The target is the probable tautomerase YrdN from Bacillus subtilis.

Target sequence: PLLRFDLIEGRDQSSLKKLLDVAHNVVVEAFDVPQQDRYQIVHEHPENHMIIEDTGLGFNRTKNLVVLSVTSKSRPEEKKQKFYRLLAERLESECGIASTDLIVSIVENDNADWSFGLGEAQFLTGKL

Starting minibinder sequence: DEDESEEDRDFRRFLILSRLLRRLAEEMDRRGMSVEEKRAYFEEHMGDVGNELIRRQFENYLRDGRLNFFA

The predicted pose of the binder on its target:
Amino acid sequence: PLLRFDLIEGRDQSSLKKLLDVAHNVVVEAFDVPQQDRYQIVHEHPENHMIIEDTGLGFNRTKNLVVLSVTSKSRPEEKKQKFYRLLAERLESECGIASTDLIVSIVENDNADWSFGLGEAQFLTGKL
Amino acid sequence: DEDESEEDRDFRRFLILSRLLRRLAEEMDRRGMSVEEKRAYFEEHMGDVGNELIRRQFENYLRDGRLNFFA
């Protein structure tokens, strides 16, 4: 899967690296992909460029907010639920990020929707 | 002694095994195999494969009808 993290600025480099490593380990565990299936992009924003409400759920967002966009080939609902649960647990225990600061959105695609380079769809050519 | 790591070699083996598993799954689907027949067919052709990720992908295929082992 391709993971895009939208964060409020202020984390040091070691904290950011830990966040990315934890998230990848959860992807591997929840979706049964190899370790080499790692594509992560981080974008940091001034606080006033991110407006994330509580969706009427009654909790507070902090500057530790993590908005995670995932582009992934299809996975069963149960594996998506496992991904959300494990990610929230591990970001809290290992990174100090409250589960109320984590938002995840998954967009599913297919084999034809990936090109890893050379202008080829490697799932269609049989290289993948 | 090469620049290629053990991880890179293992990943290339995984890709080869993944392509083999995809071909077997296509044949299993074409023949309309039962779960028991699919397990026997897998063991016949890939029974000596020690790759845990490949075996989990086969179990996922039995459950969901899908092989999404990358991306």

Every structure and binding outcome described here comes from computation rather than experiment.

## Round 1: Q57N

Binder Gln57, in helix 3, hydrogen-bonds to the backbone of target Asp32. Shortening it with Q57N is likely an improvement in predicted binding, and this variant becomes the template, the best design so far and the base for further mutations. Asn57 keeps the hydrogen bond, and binder Leu53 gains contact with target Val33. The shorter amide may let the helix sit closer.

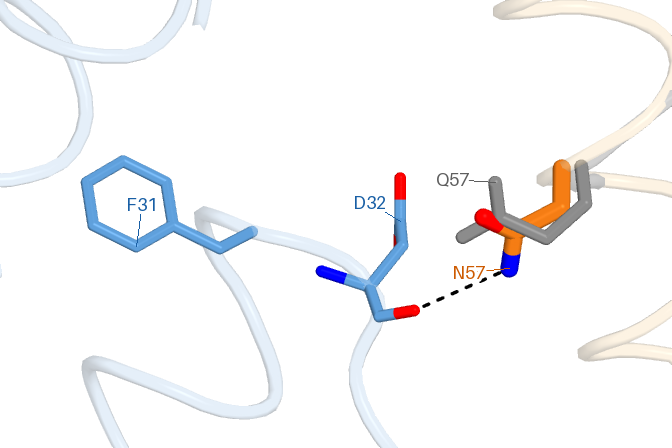
Q57N beside target Phe31 and Asp32, with the old side chain gray, the new one orange and target residues blue. Only one of the repeated predictions is pictured each time, with dashes for its possible hydrogen bonds; some don't hold up in repeat predictions, and the text doesn't count them.

## Round 2: F11W, D64W, N68E, F70H

Binder Phe11 touches target Pro34 and Gln36, and binder Asp64 touches target Pro76. In the binder's tail, Asn68 hydrogen-bonds to target Lys73, Ser74 and Arg75, while Phe70 lies against target Pro34, Asp37, Phe123 and Leu128. As long as these mutations are included, the binder is expected to underperform the template. Both tryptophans and His70 retain the old partners, but Glu68 makes none of the asparagine's hydrogen bonds. That loss may contribute, as may placing a more polar ring among largely hydrophobic neighbors.

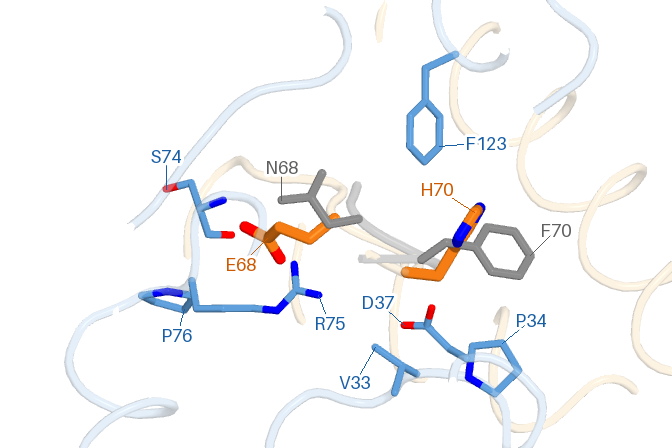
F70H and N68E, with target residues including Pro34, Asp37, Ser74, Arg75 and Phe123.

## Round 3: D1N, E26R, R63E, N68D

Binder Asp1 and Glu26 have no stable target contacts, Arg63 sits near the like-charged target Lys79, and Asn68 bonds to target residues 73 to 75. In this binder, the four mutations reduce predicted binding. Asp68 keeps the backbone hydrogen bond to target Arg75 but loses the bonds to Lys73 and Ser74. A carboxylate cannot donate hydrogen bonds as an amide does, which could explain why both sets with an acid here fare poorly.

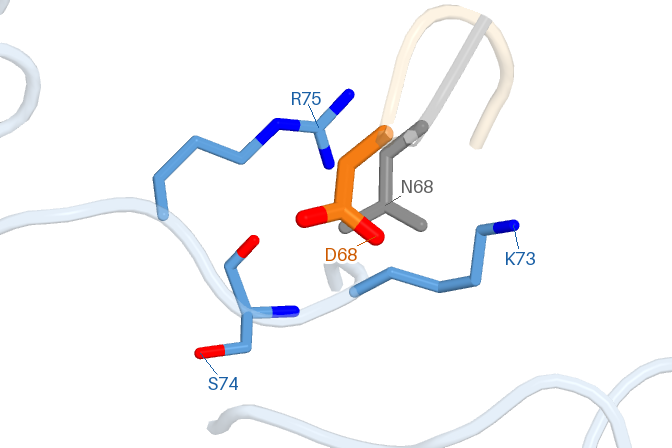
N68D beside target Lys73, Ser74 and Arg75.

## Round 4: N60D

Binder Asn60, in helix 3, hydrogen-bonds to both Asp32 and Lys79 of the target. For N60D, computed binding is about steady, and the template stays. Asp60 forms a salt bridge with target Lys79 but brings negative charge close to Asp32, so attraction and repulsion plausibly cancel.

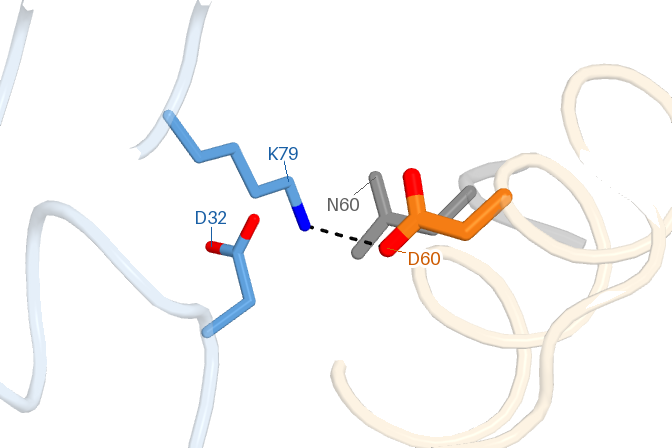
N60D with target Asp32 and Lys79.

## Round 5: L53R, N57R

Binder Leu53 covers target Asp32, Val33 and Pro34, and binder Asn57, one helical turn away, holds the Asp32 backbone. If both become arginine, predicted binding is likely to be far poorer. The variant cannot be placed reliably on the target, so its contacts are unknown. Two long, charged side chains may not fit where the helix meets this loop.

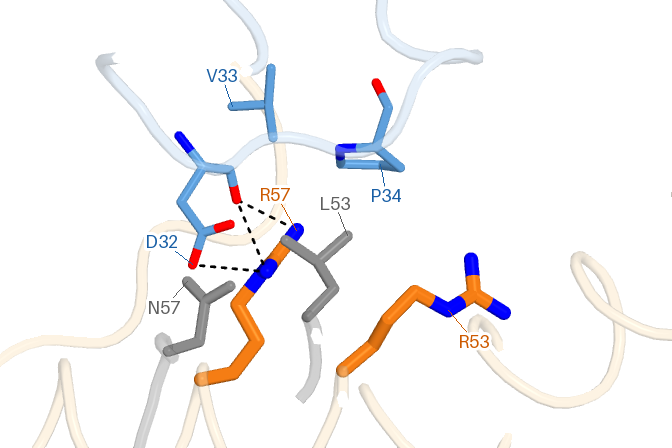
N57R and L53R with target Asp32, Val33 and Pro34.

## Round 6: R55E, N57H, R63E, R66T

Binder Asn57 bonds to target Asp32, and binder Arg66 to target Ser74. The binder's Arg63 lies near target Lys79, while its Arg55 has no lasting contact. Swapping in these mutations is predicted to leave a much weaker binder. His57 keeps the backbone bond but also presses against Asp32, and binder Leu53 loses target Val33. Thr66 gives up Ser74, and Glu63 approaches the like-charged target Glu78. Crowding, a lost hydrogen bond and repulsion could each contribute.

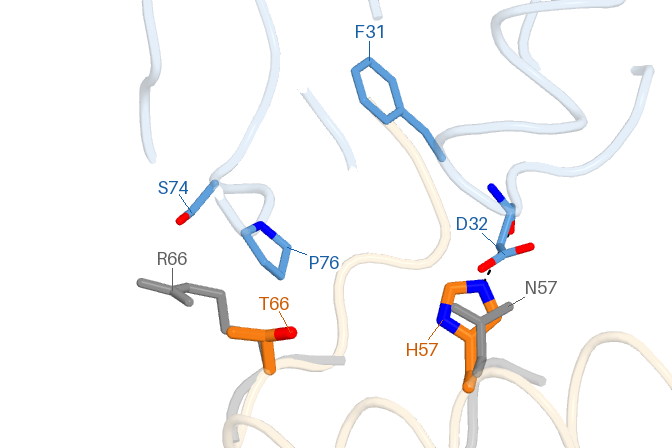
N57H and R66T with target Phe31, Asp32, Ser74 and Pro76.

## Round 7: L53K

This round changes only binder Leu53, which rests on target Asp32, Val33 and Pro34. L53K is likely a large setback for modelled binding. Lys53 still reaches Val33 and Pro34, but it loses Asp32 despite their opposite charges, and binder Asn60 loses its bond to target Lys79. The site appears to need a compact nonpolar side chain, perhaps because partly burying a charge is costly.

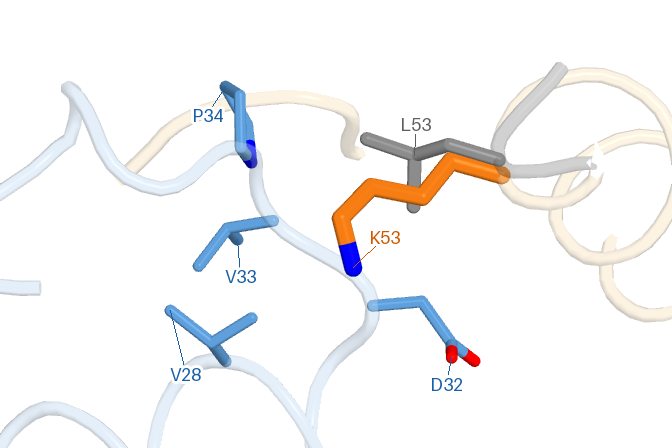
L53K with target Val28, Asp32, Val33 and Pro34.

## Round 8: G50D, A71I

Binder Gly50 lies in a loop without stable target contacts. The terminal Ala71 touches target Lys73, Trp114 and Phe123, and its backbone bonds to target Asp37, Lys73 and Arg75. With G50D and A71I included, the binder is expected to track the template closely, and neither is kept. Ile71 preserves those bonds and also reaches target Pro1, Tyr39, Ser72 and Phe116. The extra packing brings no evident gain, suggesting that the backbone matters more here.

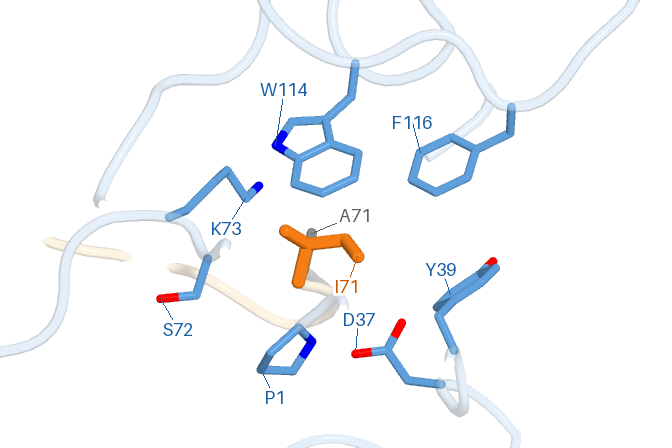
A71I among target Pro1, Asp37, Tyr39, Ser72, Lys73, Trp114 and Phe116.

## Round 9: F14Y, L20R

In binder helix 1, Phe14 touches target Pro34, and Leu20 has no consistent target partner. In this binder, F14Y and L20R together boost predicted binding, and both enter the template. Tyr14 stays on Pro34 and Arg20 makes no stable contact, while binder Leu15, Arg19 and Phe69 gain packing against target Leu128. A small shift toward the target's C-terminus may be responsible, although neither mutation can be credited alone.

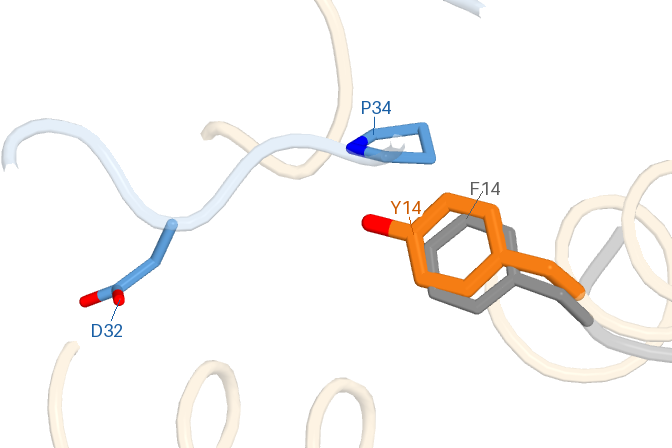
F14Y beside target Asp32 and Pro34.

## Round 10: R22Y, R56Y, F69W, A71Y

Binder Arg22 bonds to the backbones of target Phe123 and Leu128, and binder Arg56 forms a salt bridge with target Asp32. In the binder's tail, Phe69 touches target Leu128, and Ala71 sits against target Trp114 and Phe123. If all four mutations are made, computed binding is likely to be much poorer. No dependable bound arrangement emerges. Larger rings may overfill the tail's site, and losing both arginines probably removes useful polar contacts.

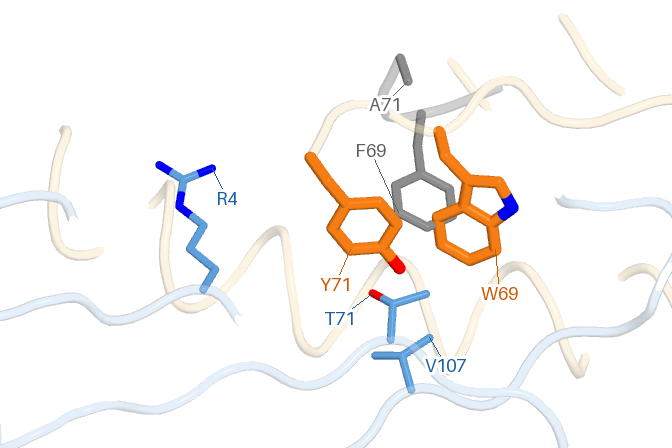
A71Y and F69W, with the old binder overlaid on the new pose, and target Arg4, Thr71 and Val107.

## Round 11: Y14F, N57H

Binder Tyr14 lies on target Pro34, and binder Asn57 bonds to target Asp32. Swapping in Y14F and N57H is expected to weaken binding greatly. Phe14 keeps Pro34, while His57 again adds packing against Asp32. Binder Asn60 loses target Lys79, and binder Leu15 and Arg19 lose target Leu128. Phe14 is tolerated in earlier templates, so histidine's bulk is the likelier cause, though the reversion may add to it.

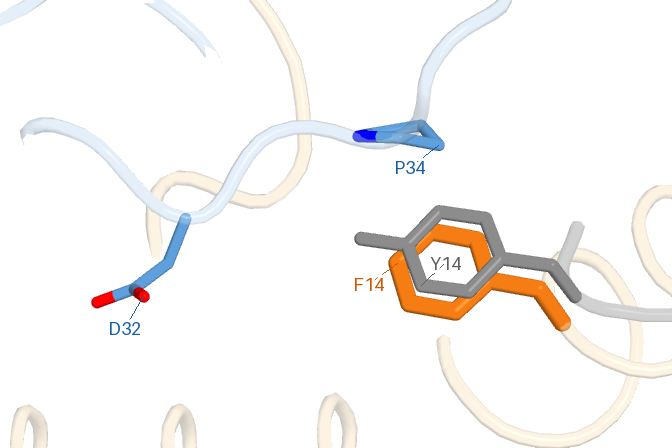
Y14F beside target Asp32 and Pro34.

## Round 12: E7D, R31N, L53F, A71V

In the binder, Glu7 grazes target Gln36, Arg31 has no stable contact, Leu53 covers target residues 32 to 34, and Ala71 anchors the tail beside target Trp114. This combination is likely a major setback for predicted binding. Asp7 gains a backbone hydrogen bond to Gln36 and Val71 broadens the tail's packing, yet Phe53 only brushes target Val28 and Val33, and packing on target Leu128 diminishes. Position 53 may require leucine's shape as well as its hydrophobicity.

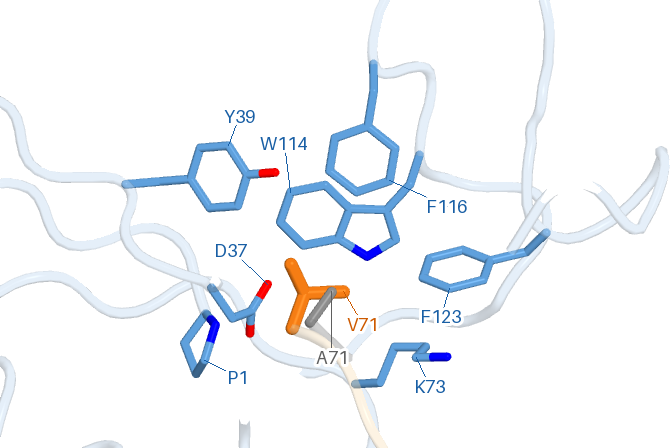
A71V among target Pro1, Asp37, Tyr39, Lys73, Trp114, Phe116 and Phe123.

## Round 13: G50D, E52A, F69M, A71I

Binder Gly50 and Glu52 lack stable target contacts, whereas binder Phe69 touches target Leu128 and Ala71 meets target Trp114 and Phe123. As long as these mutations are included, modelled binding stays close to that of the template, which is retained. Met69 leaves Leu128 and merely skims target residues 32 to 34, while Ile71 again packs more widely. These changes may offset each other, or both may matter little.

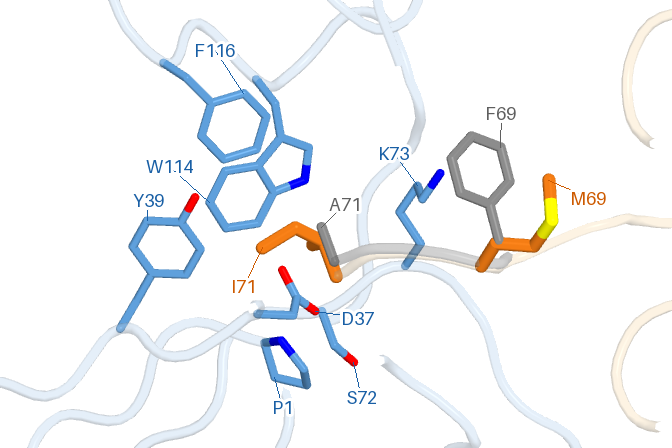
A71I and F69M, with target residues including Pro1, Tyr39, Lys73, Trp114 and Phe116.

## Round 14: Y14F, I16E, N57H, F69M

Binder Tyr14, Asn57 and Phe69 contact target Pro34, Asp32 and Leu128, respectively, and binder Ile16 has no regular partner. In this binder, the set sharply reduces computed binding. Phe14 keeps Pro34, His57 presses on Asp32, and binder Leu15, Arg19 and Met69 no longer pack against Leu128. Histidine at 57 accompanies a large drop in three different combinations, which implicates it without isolating it.

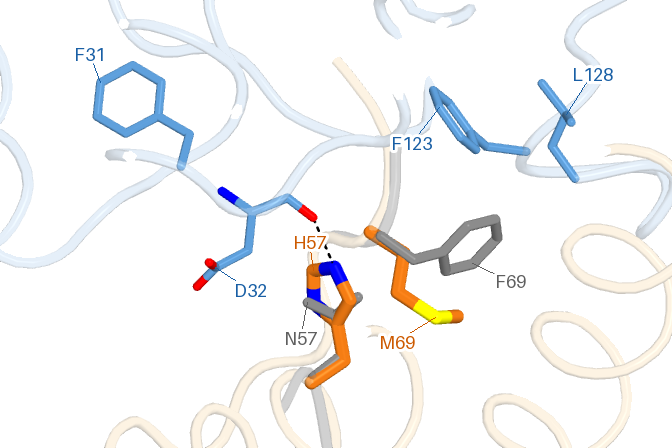
F69M and N57H with target Phe31, Asp32, Phe123 and Leu128.

## Round 15: E7D, E26R, L53E, R66E

Binder Leu53 covers target residues 32 to 34, and binder Arg66 touches target Ser74 and pairs with target Asp110. The binder's Glu7 grazes target Gln36, and its Glu26 has no stable contact. For these mutations, predicted binding is lower. Glu66 finds a salt bridge with target Lys79, but Glu53 scarcely reaches target Pro34, and binder Asn57 and Asn60 lose their bonds to target Asp32 and Lys79, respectively. An acid at the nonpolar position 53 plausibly unsettles helix 3.

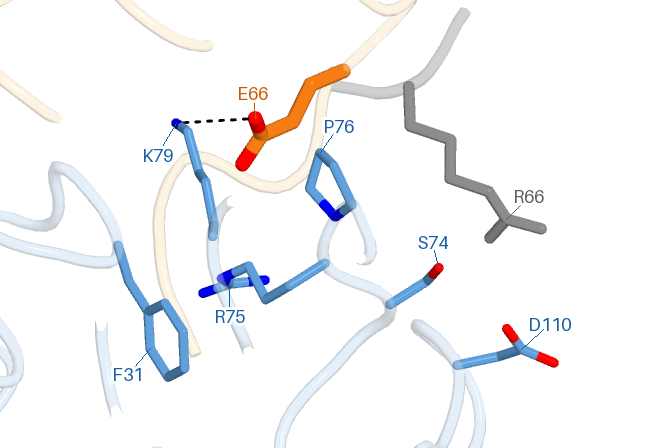
R66E with target Phe31, Ser74, Arg75, Pro76, Lys79 and Asp110.

## Round 16: I16E, E26R, G50T, R63E

None of binder Ile16, Glu26, Gly50 and Arg63 contacts the target consistently in the template. If these mutations are made, predicted binding is likely to be better, and all four are carried forward. The new residues also lack stable contacts, and binder Arg19 loses its packing on target Leu128. The contacts do not explain the gain.

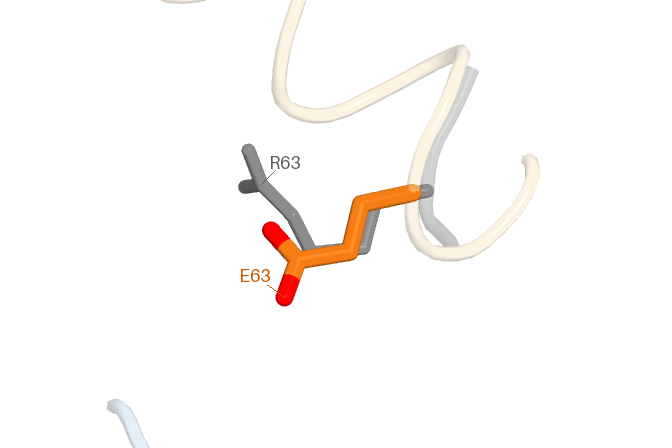
R63E, with no target residue near enough to be drawn.

## What the predictions favor

The round 16 variant is the best overall, carrying F14Y, I16E, L20R, E26R, G50T, Q57N and R63E. Its predicted binding is far better than that of the starting design, and its modelled interface is moderately confident.

Final sequence: DEDESEEDRDFRRYLELSRRLRRLAREMDRRGMSVEEKRAYFEEHMGDVTNELIRRNFENYLEDGRLNFFA

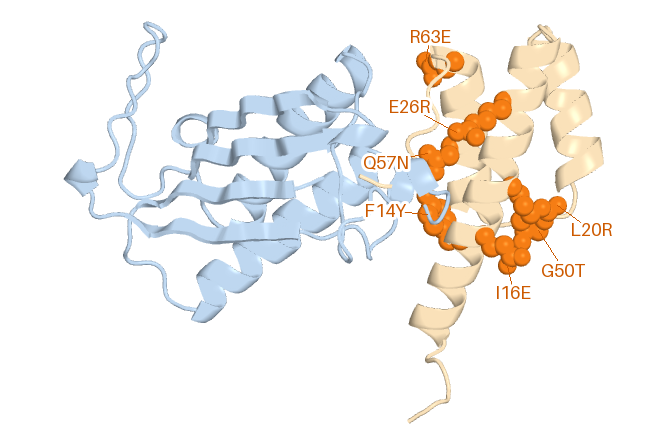
The final complex, with the target pale blue, the binder pale orange and side chains that differ from the start as orange spheres.

The predictions favor a close fit between binder helix 3 and the target's Asp32 to Pro34 loop. That means leucine at 53 and a small amide at 57, the two preferences supported by single mutations. Binder Arg56 pairs with target Asp32, and position 60 accepts asparagine or aspartate. In helix 1, aromatic residues at 11 and 14 cover target Pro34, while binder Leu15, Arg19 and Arg22 hold the target's C-terminus.

In the binder's tail, the favored arrangement has Arg66 and Asn68 bonding to target Ser74, Phe70 among hydrophobic residues, and the backbone of residue 71 bonding to target Asp37, Lys73 and Arg75. Alanine appears sufficient at 71, and isoleucine is tolerated. The clearest change to avoid is lysine at 53. Combined mutations also argue against other charged or aromatic residues there, histidine or arginine at 57, acids at 68, and larger rings at 69 and 71.